Biochemist: The target is a phage related protein from Bacillus. Its sequence is: MIKIELINAKGEKETHTQSFINTRKFRSVLEFAAKVEDESNPLSELEQLDEMIMLVANLFDTDAVTFDTILDGVEGSKIAEVLQEIIGDVVGQKETQVQKEENRTELKKTVAKKKK

The starting 93-residue minibinder is: SEEELENREIAKMSEEELEEELLRYLDEFDRLEEEYKEAVEEISIAIASLSGDGGVLRNLLKKAFGLDREMRKTQRYGNRLMRRYREVVAENQ

The predicted pose of the binder on its target:
Amino acid sequence: MIKIELINAKGEKETHTQSFINTRKFRSVLEFAAKVEDESNPLSELEQLDEMIMLVANLFDTDAVTFDTILDGVEGSKIAEVLQEIIGDVVGQKETQVQKEENRTELKKTVAKKKK
Amino acid sequence: SEEELENREIAKMSEEELEEELLRYLDEFDRLEEEYKEAVEEISIAIASLSGDGGVLRNLLKKAFGLDREMRKTQRYGNRLMRRYREVVAENQ
Repeated sequence: MIKIELINAKGEKETHTQSFINTRKFRSVLEFAAKVEDESNPLSELEQLDEMIMLVANLFDTDAVTFDTILDGVEGSKIAEVLQEIIGDVVGQKETQVQKEENRTELKKTVAKKKK
Repeated sequence: SEEELENREIAKMSEEELEEELLRYLDEFDRLEEEYKEAVEEISIAIASLSGDGGVLRNLLKKAFGLDREMRKTQRYGNRLMRRYREVVAENQ
């Protein structure tokens, strides 16, 4: 269901997957969203990044995916994309985009089949 | 409820009205998706330039979460339209 690619200490690429996202993990994503939206106790920019890294680390059951292995194994220029993609996958964004394209395709086929 | 009102309007639509409404939903989703991609790019820039400037990253994350929720809501509406469209097309054959 979700996956992350890390560069290990030897410079080799490792791919880790987590297929089952339990309710506790799903809830942690919603809690982070609520924290970001809470204007009374705003997170600093560094706190926001650190909490995103910790959130994503805790989505994976494997000991190979941790705060530190993400911090060391993902390029700094790519970290926002990596974290946002995984968070989006937990909330079903990828599935939603697939459903939209399926509906577009079905509409086009149905309209094309009509004779006049 | 808001969903109940929407469903009553969908039930009244002709085949042609459903086709038009489906095109509008697809265009709206495409617009939201483009805005989401732009917000993610801005988040990347904000992280790369952490200068101690206040809530820039916070506001961008809020925007991204909001767009994600809007895309899901739009898609649920689109799915209800498509379900009704299949029924009307089958009835008109």

What is the site like?

Structural biologist: It is mostly helical. Target F32, V36, M52 and I87 offer hydrophobic surface, E37, E39 and E45 are acidic, and K100, R104 and K114 are basic. The binder's second and third helices face them. All structures and outcomes here are computed, with no experimental support.

Biochemist: What would you anticipate from L50->P/Q75->N?

Structural biologist: A predicted improvement, making this candidate the template, our running best. Loop position 50 still only grazes target E45. In helix 3, the shorter N75 gives up target K100 but hydrogen-bonds to Q99. Either edit could be responsible.

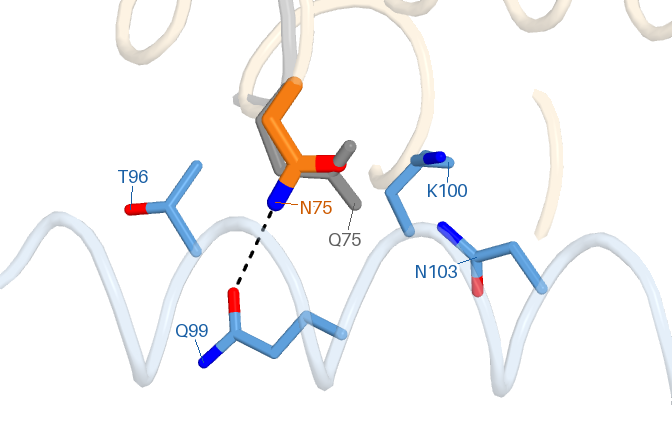
Q75->N near target T96, Q99, K100 and N103, with the old side chain gray, the new orange and target residues blue. Dashes in these pictures mark polar contacts in a single prediction; a bond that most other predictions lack is treated as absent in the text.

Biochemist: True or false: I47->F/L61->Q would cost predicted binding.

Structural biologist: True, so the template stays. F47 keeps isoleucine's contacts with target L49 and A80. Q61 hydrogen-bonds to target Q84 but leaves M52, suggesting that an amide suits this hydrophobic patch poorly.

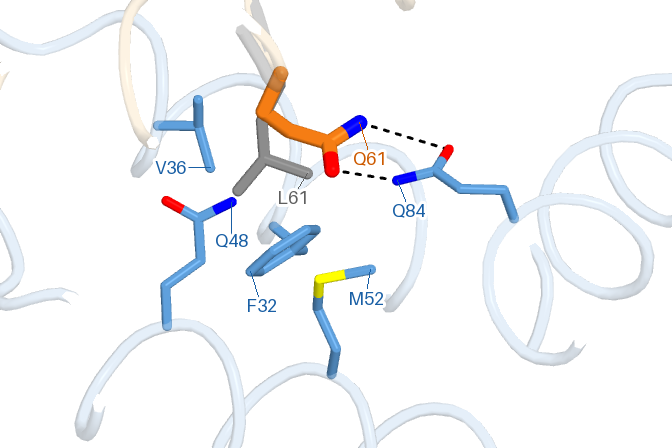
L61->Q near target V36, M52 and Q84.

Biochemist: How does D30->W/G52->Y/R58->E affect binding strength?

Structural biologist: Predicted strength falls sharply. W30 forfeits salt bridges to target K100 and R104. Y52 and E58 rest against target E45 and Q48, respectively, where their predecessors made backbone hydrogen bonds. Any of these losses could matter.

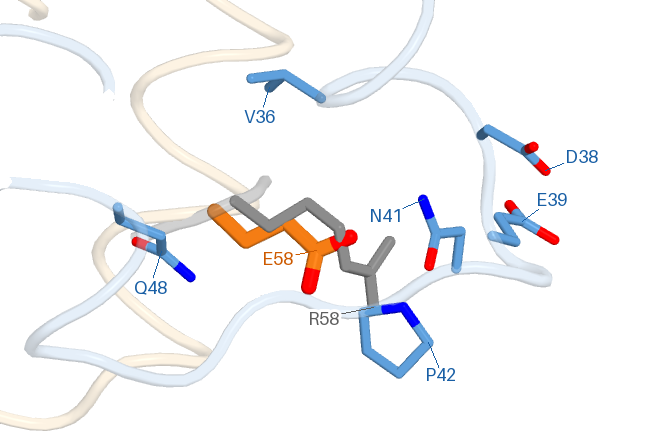
R58->E near target V36, E39 and Q48.

Biochemist: What happens when the binder carries L61->F/R72->Q?

Structural biologist: Predicted binding stays level, and neither edit is kept. F61 retains target V36 and M52 and reaches F32, so a ring apparently fits. Q72 hydrogen-bonds to the backbone of target V91, a residue arginine only brushes.

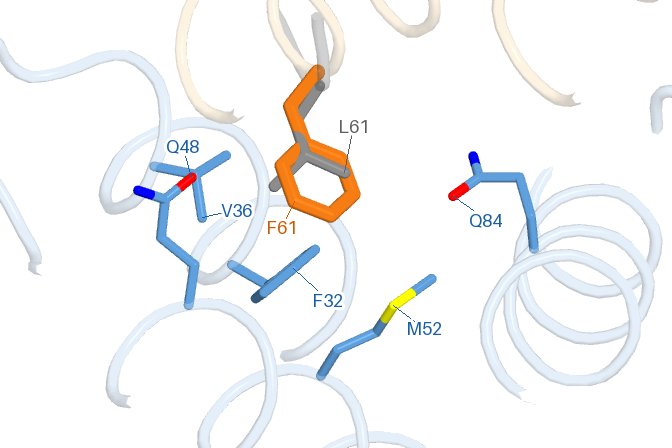
L61->F near target F32, V36 and M52.

Biochemist: Would you expect S51->T/D68->M/M71->Q to destabilise the complex?

Structural biologist: No, the modelled complex is stabilised, and this becomes the template. T51 preserves serine's hydrogen bonds to target E45. In helix 3, M68 lies against target Q93 in place of a hydrogen bond, while Q71 leaves that residue to bond with target Q97. The polar and nonpolar groups may be better placed, though no edit is isolated.

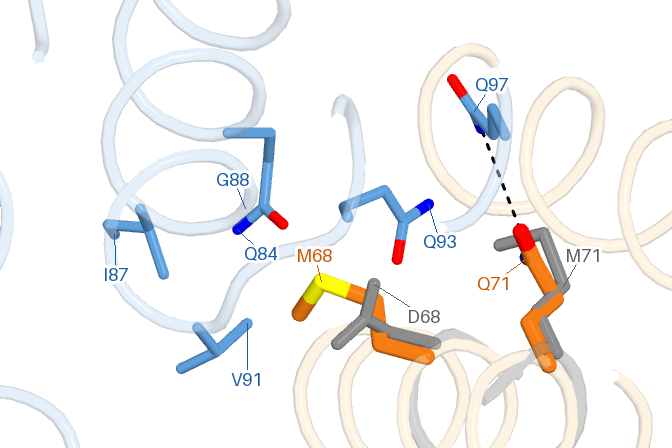
D68->M/M71->Q near target Q93 and Q97.

Biochemist: What outcome would you anticipate for T51->Y/M82->S?

Structural biologist: A predicted decline. Y51 loses the hydrogen bonds to target E45, and its loop neighbours also let go. The small S82 hydrogen-bonds to target N103 but sacrifices methionine's packing against N103 and E106.

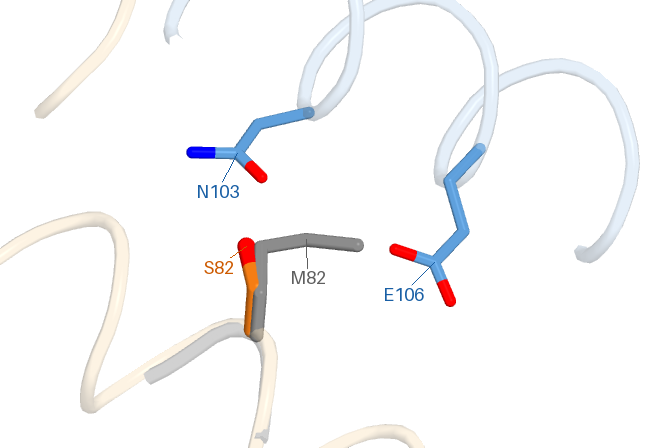
M82->S near target N103 and E106.

Biochemist: True or false: L23->F/F29->P would cost binding.

Structural biologist: True, a large loss is predicted. F23 adds target V111 to its L107 contact, but P29 loses the ring's contacts with target T96 and Q97. Proline, lacking a backbone NH, may also distort helix 2.

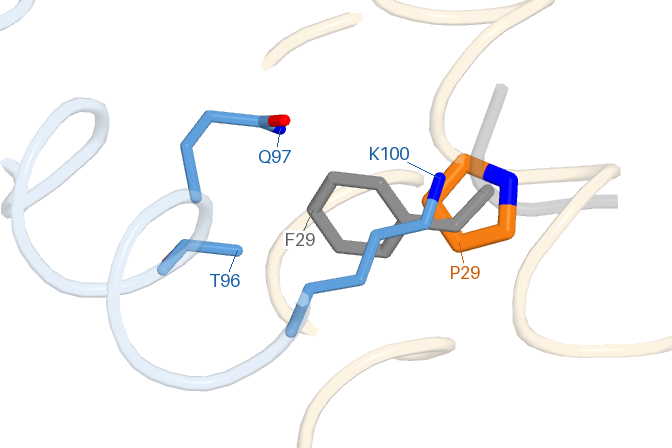
F29->P near target T96, Q97 and K100.

Biochemist: What is the impact of D30->Y/G52->L/F65->K?

Structural biologist: Predicted binding drops steeply. This candidate cannot be placed reliably, so its contacts are unknown. Plausible causes are removing D30's charge, crowding the loop, and putting a charge where F65 meets target F32, A33, V36 and I87.

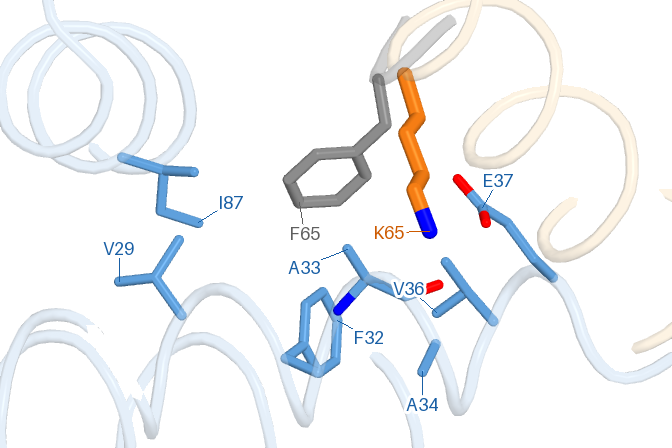
F65->K laid onto the template's pose, near target F32, A33, V36 and I87.

Biochemist: What happens to binding with D30->R/R58->F?

Structural biologist: It deteriorates greatly in the prediction. R30 has no lasting contact, and target K100 and R104, aspartate's partners, may repel it. F58 touches target P42 and Q48 but loses the backbone hydrogen bond to Q48.

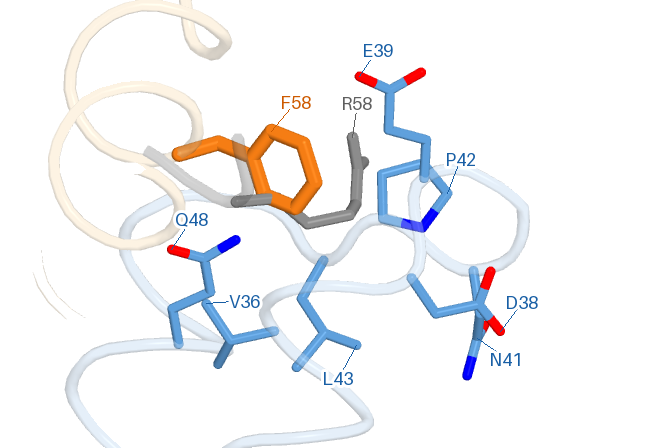
R58->F near target V36, P42 and Q48.

Biochemist: Would L26->I/Y36->W destabilise the complex?

Structural biologist: No, computed stability is similar, and the template stands. I26 keeps target R104 but loses K100. W36 trades a hydrogen bond to target Q84 for packing against Q84 and Q93.

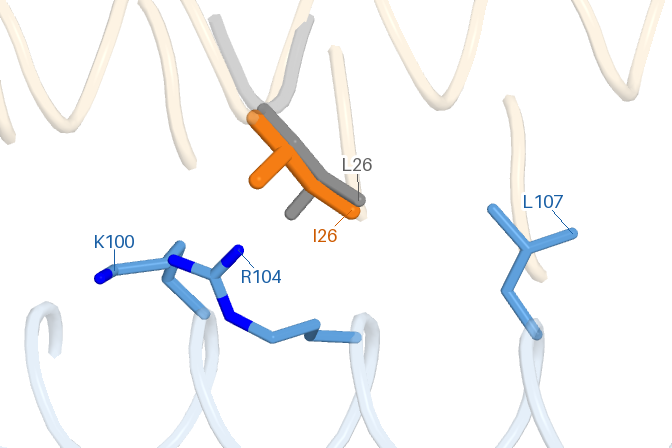
L26->I near target K100, R104 and L107.

Biochemist: What would you anticipate with Y36->F/L61->M/M82->T?

Structural biologist: Essentially no predicted change, so none is kept. F36, lacking the hydroxyl, shifts from target Q84 to Q93. M61 holds target V36 and M52, adding F32 and Q48. T82 loses target E106 but hydrogen-bonds to N103 and still packs there.

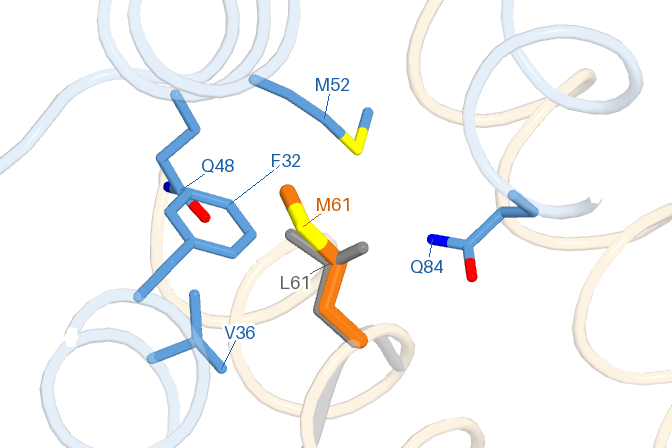
L61->M near target F32, V36, Q48 and M52.

Biochemist: True or false: L22->E/F65->W would cost binding.

Structural biologist: True, predicted binding weakens. E22 still meets target L107, but sets a charge against a hydrocarbon. The bulkier W65 exchanges target V36 for V29. Either could fit less well; the contacts don't settle which.

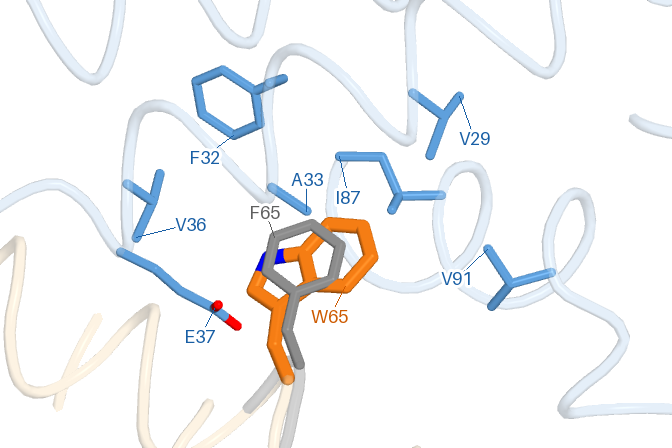
F65->W near target V29, F32, V36 and I87.

Biochemist: How does E15->Q/E33->R/R58->Y affect binding strength?

Structural biologist: Computed strength decreases greatly. Q15 and R33 lose salt bridges to target K114 and K100, respectively. Y58 keeps the bond to target Q48 and adds hydrogen bonds to the backbone of V36, D38 and E39, yet binder L61 slips off target V36. New bonds need not offset losses elsewhere.

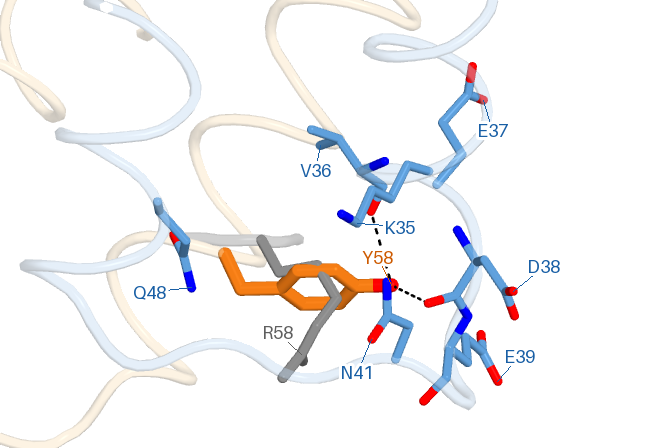
R58->Y near target V36, D38, E39 and Q48.

Biochemist: What happens when the binder carries E19->D/Y36->E?

Structural biologist: Modelled binding stays level, leaving the template unchanged. The shorter D19 loses target V111 but still pairs with K114. Position 36 switches its hydrogen bond from target Q84 to Q93.

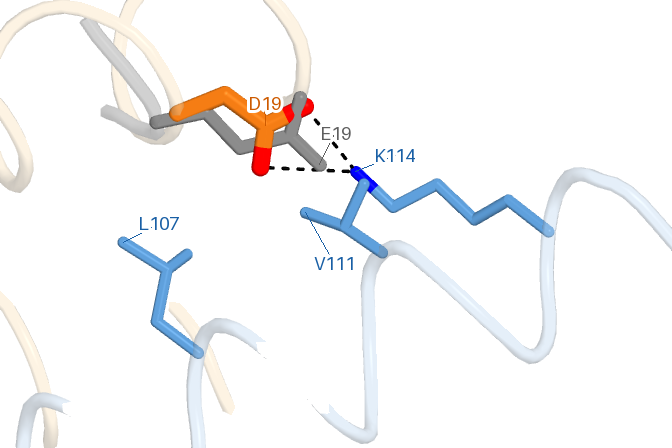
E19->D near target V111 and K114.

Biochemist: Would you expect E33->I/D53->E to destabilise the complex?

Structural biologist: No, predicted stability holds, and the template stays. I33 keeps target Q97 without the K100 salt bridge, while loop residue 53 goes from grazing target E45 to a backbone hydrogen bond. The bridge may be dispensable, or the edits may cancel.

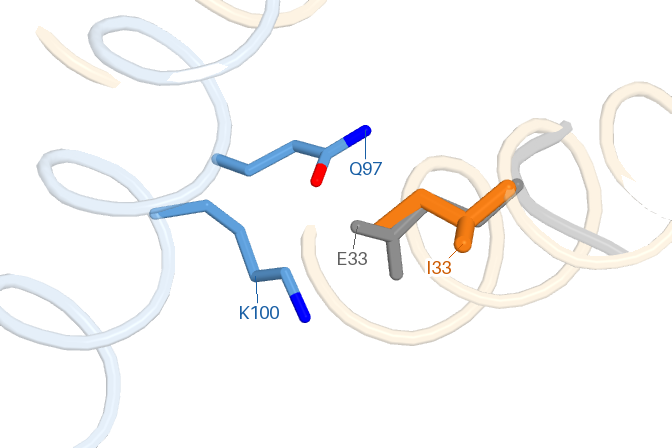
E33->I near target Q97 and K100.

Biochemist: What would you anticipate from Y36->Q/Y85->F?

Structural biologist: Essentially unchanged predicted binding, so neither is adopted. Position 36 loses its bond to target Q84, and F85 covers target L107 and T110 as tyrosine does. Neither hydroxyl seems essential.

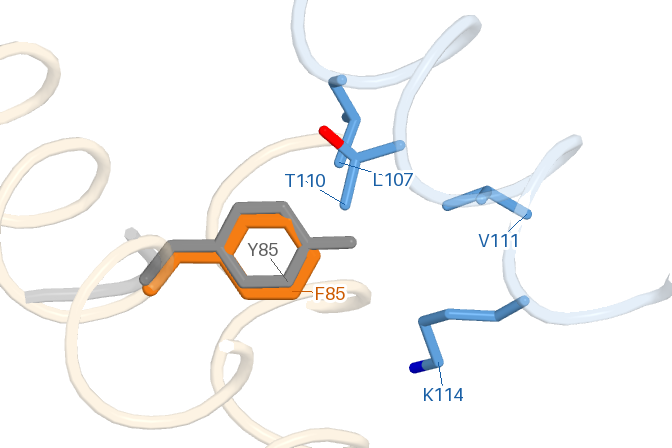
Y85->F near target L107 and T110.

Biochemist: True or false: F29->I/E33->V/L57->H would cost binding.

Structural biologist: True, and the predicted loss is large. I29 no longer reaches target T96 or Q97, V33 only skims target Q97 and K100, and H57 keeps target E45 but loses Q48. Thinner packing in both regions may explain it.

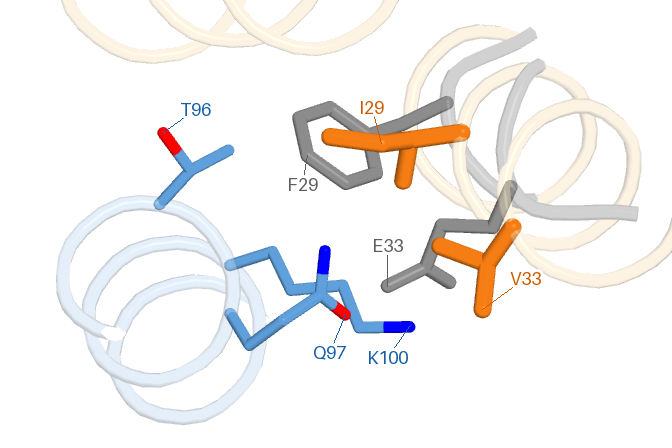
F29->I/E33->V near target T96, Q97 and K100.

Biochemist: Which candidate is best overall?

Structural biologist: The template carrying L50->P/S51->T/D68->M/M71->Q/Q75->N. Its interface is confidently modelled and predicted to be far better than the starting one: SEEELENREIAKMSEEELEEELLRYLDEFDRLEEEYKEAVEEISIAIASPTGDGGVLRNLLKKAFGLMREQRKTNRYGNRLMRRYREVVAENQ

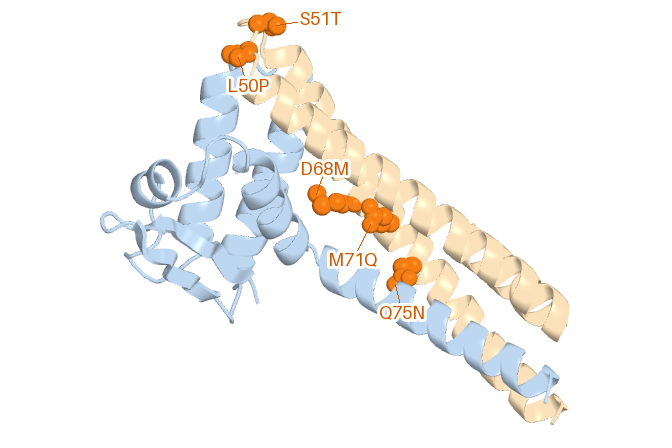
The final complex, with the target pale blue, the binder pale orange and side chains differing from the start as orange spheres.

Biochemist: What does this target want from a binder?

Structural biologist: The edits come in groups, so individual roles are inferred. At the hydrophobic patch, the predictions favor binder F65 and a nonpolar residue at 61: leucine, phenylalanine or methionine. Along the target's basic stretch, they favor the ring of binder F29 and the acid of D30, the latter paired with target K100 and R104.

They also favor a compact binder loop, P50, T51 and G52, against target E45, with binder R58 beside target V36 and Q48. Binder M68 supplies packing against target Q93, while the amides of binder Q71 and N75 bond to target Q97 and Q99. Binder position 36 accepts varied chemistry.

The changes to avoid are those accompanying predicted losses, chiefly replacing binder F29, D30, R58 or F65, adding bulk at 51 or 52, and putting polar side chains at 22 or 61.